# Antibody design against a Bacteroidota thioesterase

This site on a Bacteroidota thioesterase mixes acidic and basic side chains with scattered hydrophobic ones, mostly in loops. An antibody Fv must pair with polar groups that water already satisfies while covering the nonpolar surface between them. All structures and binding effects here come from computation, not measurement.

Target: MNKEIDRMTIDEINSACKDTFMELLGIEFTAATESSLEARMPITPKLYQPMEVVHGGALISLAESVGSAASFLLVDPDKFNVLGSSVNSQHLAPARKGTLTAKATLLVKADFKHIWDVKIEDDTGKLISISRVTNSIKPRKPEELR

Starting Fv: VH: QVQLQESGPGLVKPSETLSLTCTVSGFTLKYYRWHWVRQAPGKGLEWLGVIRHDGITRYNTPFTSRLTISVDTSKNQFSLKLSSVTAADTAVYYCARSFYGPIDHWGQGTLVTVSS VL: EIVLTQSPDFQSVTPKEKVTITCRASQSVDSDLHWYQQKPDQSPKLLIKHASFPVSGIPSRFSGSGSGTDFTLTINSLEAEDAATYYCQQDYKAPWTFGQGTKLEIK

The predicted pose of the binder on its target:
Amino acid sequence: MNKEIDRMTIDEINSACKDTFMELLGIEFTAATESSLEARMPITPKLYQPMEVVHGGALISLAESVGSAASFLLVDPDKFNVLGSSVNSQHLAPARKGTLTAKATLLVKADFKHIWDVKIEDDTGKLISISRVTNSIKPRKPEELR
Amino acid sequence: QVQLQESGPGLVKPSETLSLTCTVSGFTLKYYRWHWVRQAPGKGLEWLGVIRHDGITRYNTPFTSRLTISVDTSKNQFSLKLSSVTAADTAVYYCARSFYGPIDHWGQGTLVTVSS
Amino acid sequence: EIVLTQSPDFQSVTPKEKVTITCRASQSVDSDLHWYQQKPDQSPKLLIKHASFPVSGIPSRFSGSGSGTDFTLTINSLEAEDAATYYCQQDYKAPWTFGQGTKLEIK
């Protein structure tokens, strides 16, 4: 990719997540490349469903968060907005303790659509869920100053 | 760590040009919007204008004939020039950053006095 | 130009009291209205964004409400450190504008 290196740093991404749903869930972004983004989510009891395993919705939220942030880093935000379109998830194993790691890997980069493959693993490397996250990429007004 | 820092002369003679530079550290100029806001002594905040990293600007109406905001991406700086100043232009001048709307970072401000 | 009118201009208040500051826009700004706190000799600080969303690190006693033309900043139990001037600001339509400010002092 011929893109300049002038994109948000991991610290800037995490700072932008203050007072958002990502902070509520304890999601922290950890590494990025031109085609991937990684995050972790420590497991706490507040992420549980009543049977004391991580709620499936928390897993979906982690996957969507990483996929959406990955698209944001991939576009010029002066020219494009990133909007979540769909998430398709398969929950493969329960998770109860430790830290979940999510990695979004780019599958499709089209003019107005990105598709990410997101794998969530536990501390042992066990696959907890897989997801496809689709984002719509919409042009902004050419002279947007907000 | 200081992220936005205003610099320039603190005293300017009437009819001359007020010139300030904001040095941005720890952030790219891309993705954000860069503002100048001023505050006359004992008065409220007055928005002067905004610039995008590619040079697109918008100025507050009273200043369109006297104000120039510019950006130097190689130095990670943006600047203000206000021509033909009078005592009414005496104020603390702030550079500031916004992200999708609200101004979330402000420089410390620098007092510029217009006096003979 | 969208004029923002704050009320009151000045208020002297006792600690622990509830304080309400209003901001009225001359035309609708939807929810593109933000609140700033400025303590003496300091830069402004963003408190509330998009009418009702407190920023990280702001004490829970601060809240914002409203949309359209009428907006309110509330301090539920005033503390001495809240003595400052408060500004509303809109970015719905250029030029961006600030209210004239509301100064709070401690009795």

Numbering is sequential along each chain, not by an antibody scheme.

## Step 1

Heavy-chain His53 to Lys is predicted to enhance affinity and becomes the current lead. This CDR-H2 position trades a hydrogen bond to target Asp78 for a salt bridge with target Glu4, while heavy-chain Thr28 gains packing against target Arg7 and Met8. A longer, reliably positive side chain plausibly suits these acidic surroundings.

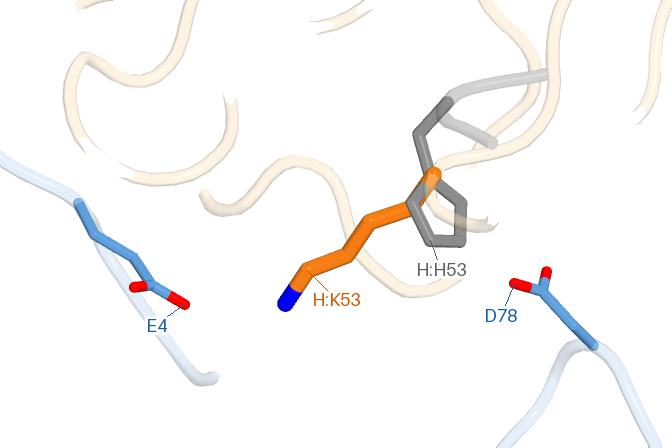
Heavy-chain His53 (gray) to Lys (orange), with target Glu4 and Asp78 (blue). Throughout, dashed lines are the polar contacts of just the one model drawn; only those that persist from model to model count as bonds in the text.

## Step 2

With heavy-chain Arg33 to Tyr, Lys53 to Tyr and Tyr100 to Leu, plus light-chain Trp96 to Phe, modelled binding moves sharply downward from the current lead. No reliable placement emerges. Removing the charges that pair with target Asp78 and Glu4 may contribute, though no mutation is isolated.

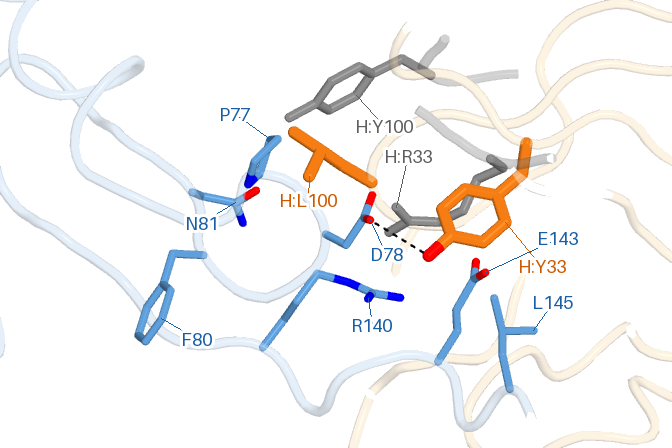
Heavy-chain Arg33 to Tyr and Tyr100 to Leu, with target Asp78, Arg140 and Leu145.

## Step 3

For heavy-chain Thr28 to Ser, Tyr31 to Phe, Tyr100 to Asn and Gly101 to Ile, predicted association is strongly disfavored. In the current lead, both tyrosines rest against target Phe72, and heavy-chain Tyr31 hydrogen-bonds to the backbone of target Leu73. The variant's geometry is too uncertain to show what survives.

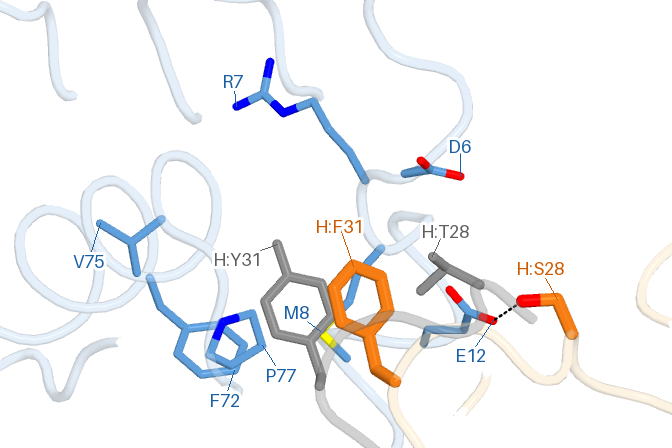
Heavy-chain Tyr31 to Phe and Thr28 to Ser, with target Met8, Glu12 and Phe72.

## Step 4

With heavy-chain Thr28 to Ser, Tyr31 to Phe, Arg58 to Glu and Tyr100 to Gln, computed binding goes down. The phenylalanine keeps its hydrophobic partners but cannot hydrogen-bond to target Leu73, and the glutamine leaves target Phe72. Heavy-chain Tyr32 and Lys53 also lose their bonds to target Glu12 and Glu4, so the cost may be shared.

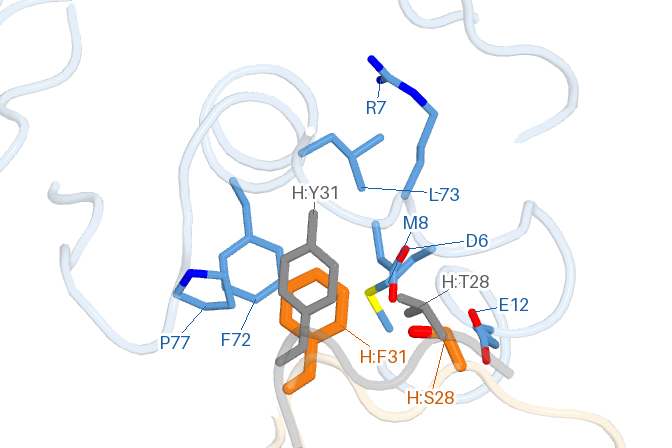
Heavy-chain Tyr31 to Phe and Thr28 to Ser, with target Glu12, Leu73 and Pro77.

## Step 5

Heavy-chain Leu29 to Phe, Arg33 to His and Ser98 to Thr, with light-chain Ser31 to Gly, are predicted to destabilize binding severely. No dependable complex results. Of the replaced residues, only the arginine engages the target substantially, making its loss the likeliest cause.

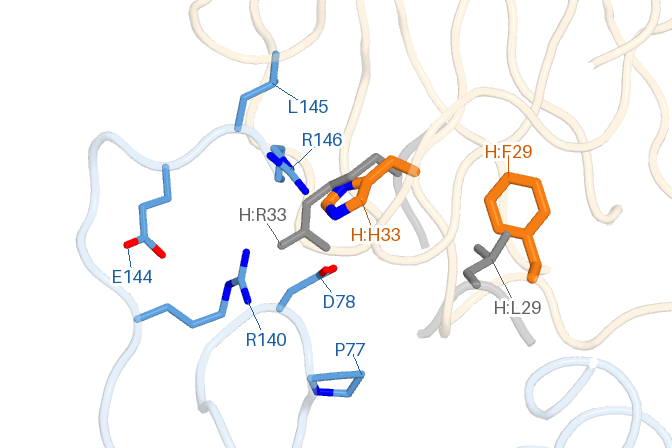
Heavy-chain Arg33 to His and Leu29 to Phe, with target Asp78, Glu144 and Leu145.

## Step 6

Heavy-chain Phe27 to Lys, Arg58 to Leu and Tyr100 to Asn, with light-chain Ser56 to Arg, greatly reduce predicted affinity. The original aromatics lie against target Glu12 and Phe72, and the serine against target Lys18, where arginine could meet repulsion. Without a trustworthy structure, this remains conjecture.

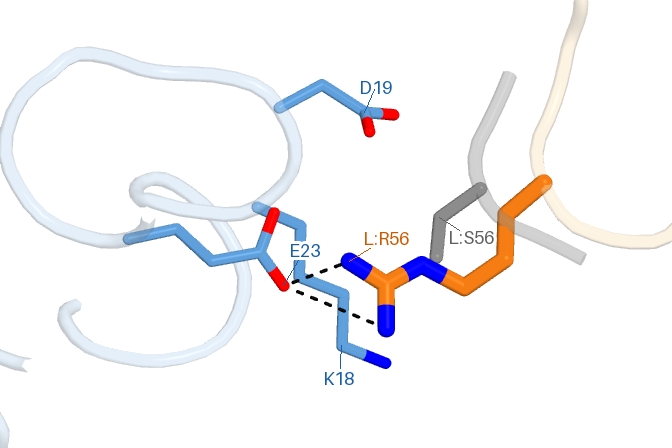
Light-chain Ser56 to Arg, with target Lys18, Asp19 and Glu23.

## Step 7

After heavy-chain Thr28 to Ser, Leu29 to Phe, Ile56 to Val and Thr57 to Ser, modelled binding moves upward, and all four carry forward. Heavy-chain residue 28 leaves target Ile5 and hydrogen-bonds through its backbone to target Glu12. Heavy-chain Lys53 switches its salt bridge from target Glu4 to Asp76. The loops appear to resettle, with no single mutation clearly responsible.

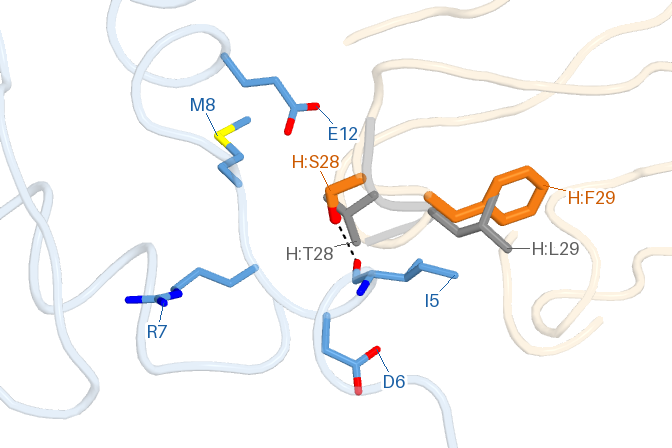
Heavy-chain Thr28 to Ser and Leu29 to Phe, with target Ile5, Met8 and Glu12.

## Step 8

For heavy-chain Arg33 to His, Val56 to Trp and Phe99 to Leu, plus light-chain Ser56 to His, computed association is heavily disfavored. The docking is unresolved. The arginine's bridge to target Asp78 and the phenylalanine's packing against target Met8, Ala16 and Phe72 are both plausible losses.

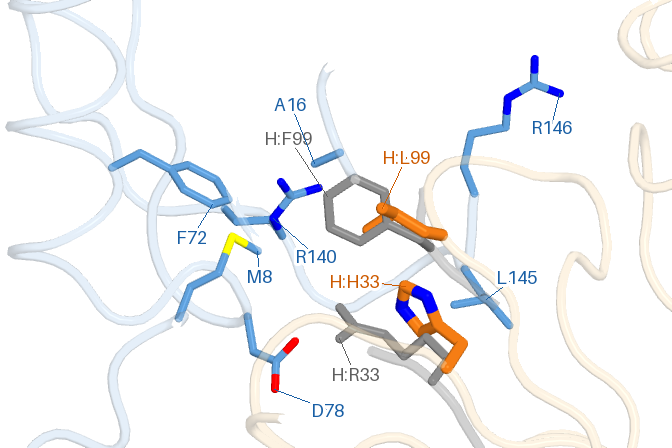
Heavy-chain Arg33 to His and Phe99 to Leu, with target Met8, Phe72 and Asp78.

## Step 9

With heavy-chain Arg58 to Ala and Ser98 to Thr, plus light-chain Lys93 to Ser and Ala94 to Phe, predicted binding goes up, making this the current lead. The new CDR-L3 ring reaches target Leu145, which alanine does not, while the other three positions make little or no contact. Covering that leucine may help offset the light-chain contacts lost at target Arg146, though the ring is not tested alone.

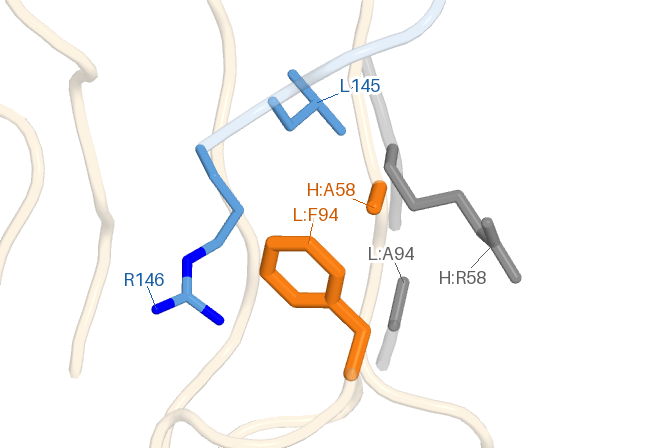
Light-chain Ala94 to Phe and heavy-chain Arg58 to Ala, with target Leu145 and Arg146.

## Step 10

Heavy-chain Arg33 to Gly is computed to be strongly destabilizing for binding, leaving no credible arrangement. The arginine pairs with target Asp78 and both packs against and hydrogen-bonds to target Leu145. Glycine has no side chain to do either, and this lone mutation suggests those interactions outweigh any repulsion from nearby target Arg140.

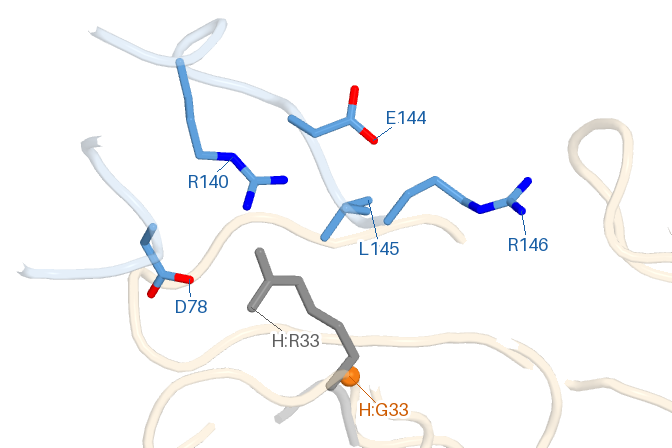
Heavy-chain Arg33 to Gly, overlaid on the earlier pose, with target Asp78, Arg140 and Leu145.

## Step 11

Heavy-chain Tyr32 to Lys sharply reduces expected affinity. A salt bridge replaces the hydrogen bond to target Glu12, but packing against target Met8 disappears, and heavy-chain Phe27 and Ser28 lose contacts too. Matching charge apparently cannot replace the tyrosine's fit within CDR-H1.

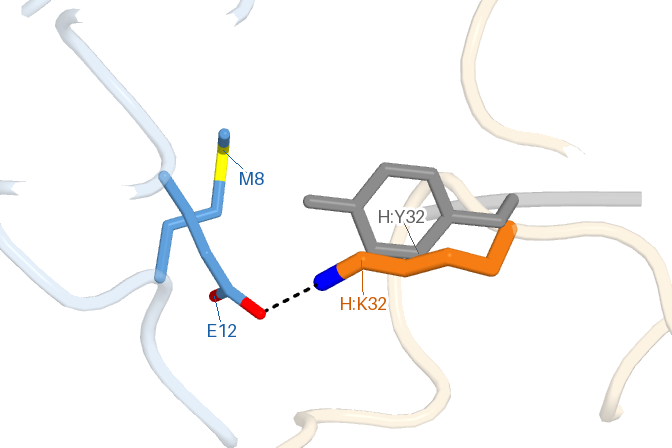
Heavy-chain Tyr32 to Lys, with target Met8 and Glu12.

## Step 12

After heavy-chain Tyr32 to Ile, Arg52 to Met and Ala58 to Lys, plus light-chain Lys49 to Tyr, modelled binding moves far downward. The Fv cannot be placed reliably. Polar partners for target Glu12, Asp19 and the backbone of target Pro142 and Glu144 vanish together, so their contributions cannot be separated.

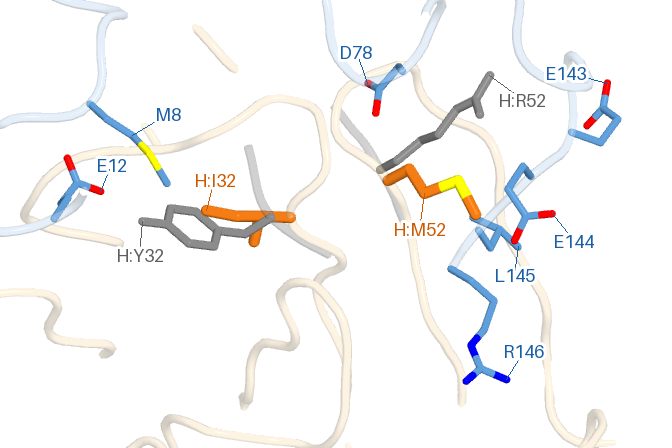
Heavy-chain Arg52 to Met and Tyr32 to Ile, overlaid on the earlier pose, with target Glu12, Asp78 and Glu144.

## Step 13

For heavy-chain Lys30 to Gly, predicted association is favored over the current lead, and the mutation is kept. The lysine's packing against target Asp6 goes, along with some neighboring contacts, but heavy-chain Ser28 now hydrogen-bonds to the backbone of target Arg7 and heavy-chain Tyr31 reaches target Ile5. Glycine may let CDR-H1 settle into a better shape.

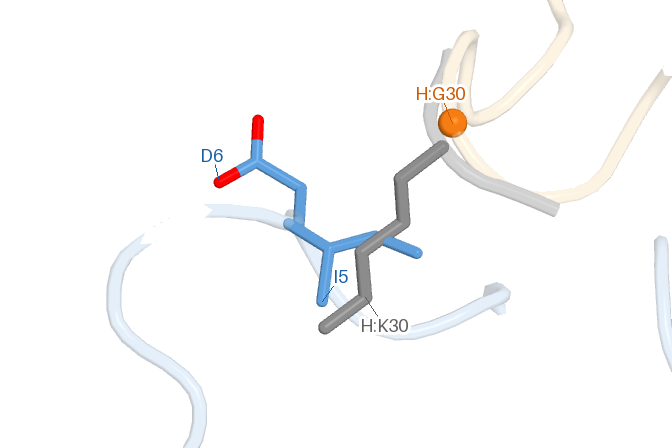
Heavy-chain Lys30 to Gly, with target Ile5 and Asp6.

## Step 14

With light-chain Lys49 to His, computed binding drops steeply and no clear binding mode remains. This framework lysine only grazes target Asp19 in the current lead, although they form a salt bridge in the previous one. The present contacts do not explain so large a loss.

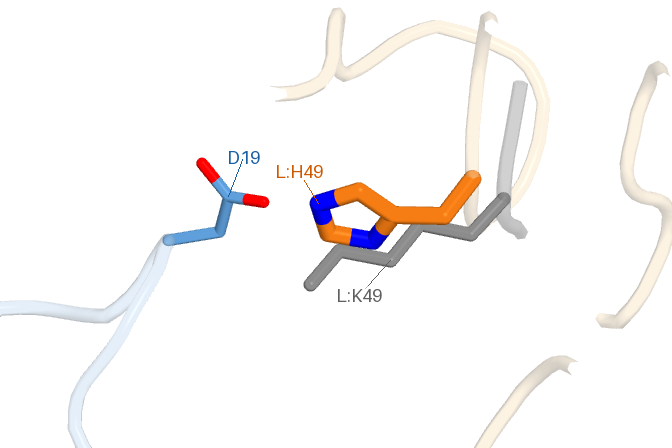
Light-chain Lys49 to His, with target Asp19.

## Step 15

Heavy-chain Tyr31 to Phe, Ser57 to Thr and Tyr100 to Asn, with light-chain Phe94 to Ala, are predicted to destabilize binding greatly. Both former tyrosine positions lose target Phe72, and the alanine falls short of target Leu145. Heavy-chain Tyr32 and Arg33 also lose hydrogen bonds, suggesting a broad loosening of the interface.

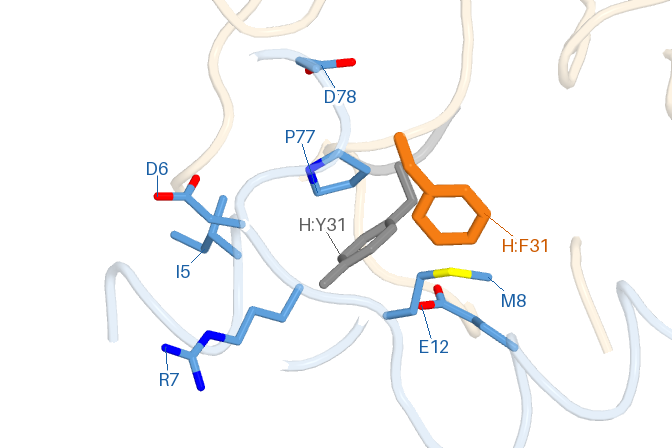
Heavy-chain Tyr31 to Phe, with target Met8, Glu12 and Pro77.

## Step 16

Heavy-chain Arg52 to Glu reduces predicted affinity drastically, with no well-defined complex. The arginine lies against target Asp78 and Leu145 and hydrogen-bonds to the backbone of target Pro142 and Glu144. Glutamate cannot donate such bonds and probably repels the nearby acids.

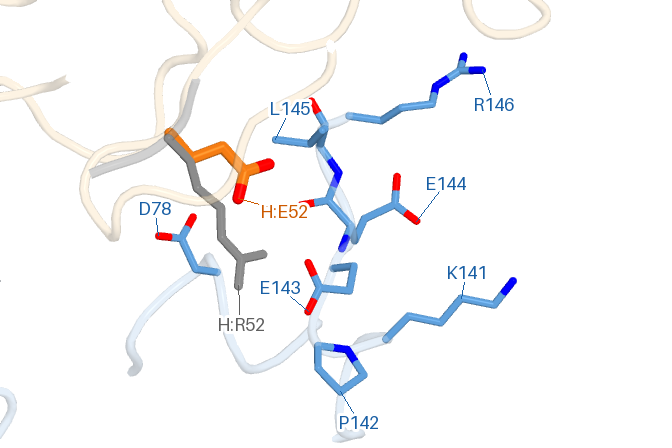
Heavy-chain Arg52 to Glu, overlaid on the earlier pose, with target Asp78, Pro142 and Glu144.

## Step 17

After heavy-chain Tyr32 to Phe, modelled binding moves steeply downward. The ring contacts target Met8, but the hydrogen bond to target Glu12 is gone. Together with the lysine result, this suggests that the position needs both ring and hydroxyl.

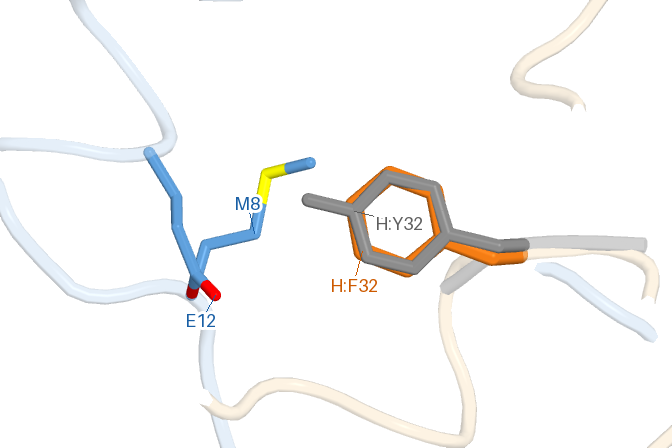
Heavy-chain Tyr32 to Phe, with target Met8 and Glu12.

## What the predictions favor

The best design is that of step 13, which also carries the mutations of steps 1, 7 and 9. It is predicted to bind far better than the starting Fv, through a confidently modelled interface.

Final Fv: VH: QVQLQESGPGLVKPSETLSLTCTVSGFSFGYYRWHWVRQAPGKGLEWLGVIRKDGVSAYNTPFTSRLTISVDTSKNQFSLKLSSVTAADTAVYYCARTFYGPIDHWGQGTLVTVSS VL: EIVLTQSPDFQSVTPKEKVTITCRASQSVDSDLHWYQQKPDQSPKLLIKHASFPVSGIPSRFSGSGSGTDFTLTINSLEAEDAATYYCQQDYSFPWTFGQGTKLEIK

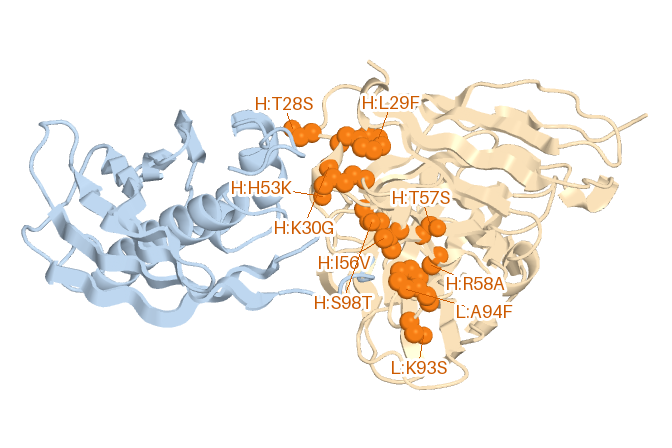
The final complex, with the target pale blue, the binder pale orange and side chains that differ from the start as orange spheres.

The predictions favor long, positive side chains at heavy-chain positions 33, 52 and 53, around target Asp76 and Asp78, with the two arginines also hydrogen-bonding to the target's C-terminal backbone. They favor tyrosine at heavy-chain 32 for target Glu12, glycine over lysine at heavy-chain 30 and, for less evident reasons, lysine over histidine at light-chain 49.

Aromatic rings cover the nonpolar patches: heavy-chain Tyr31, Phe99 and Tyr100 around target Met8 and Phe72, and light-chain Phe94 on target Leu145. Support for these, and for the small, polar heavy-chain Ser28, comes only from contacts and combined mutations. The predictions argue against stripping those rings, removing or reversing the charge of either arginine, and trading heavy-chain Tyr32 for a bare ring or a simple positive charge.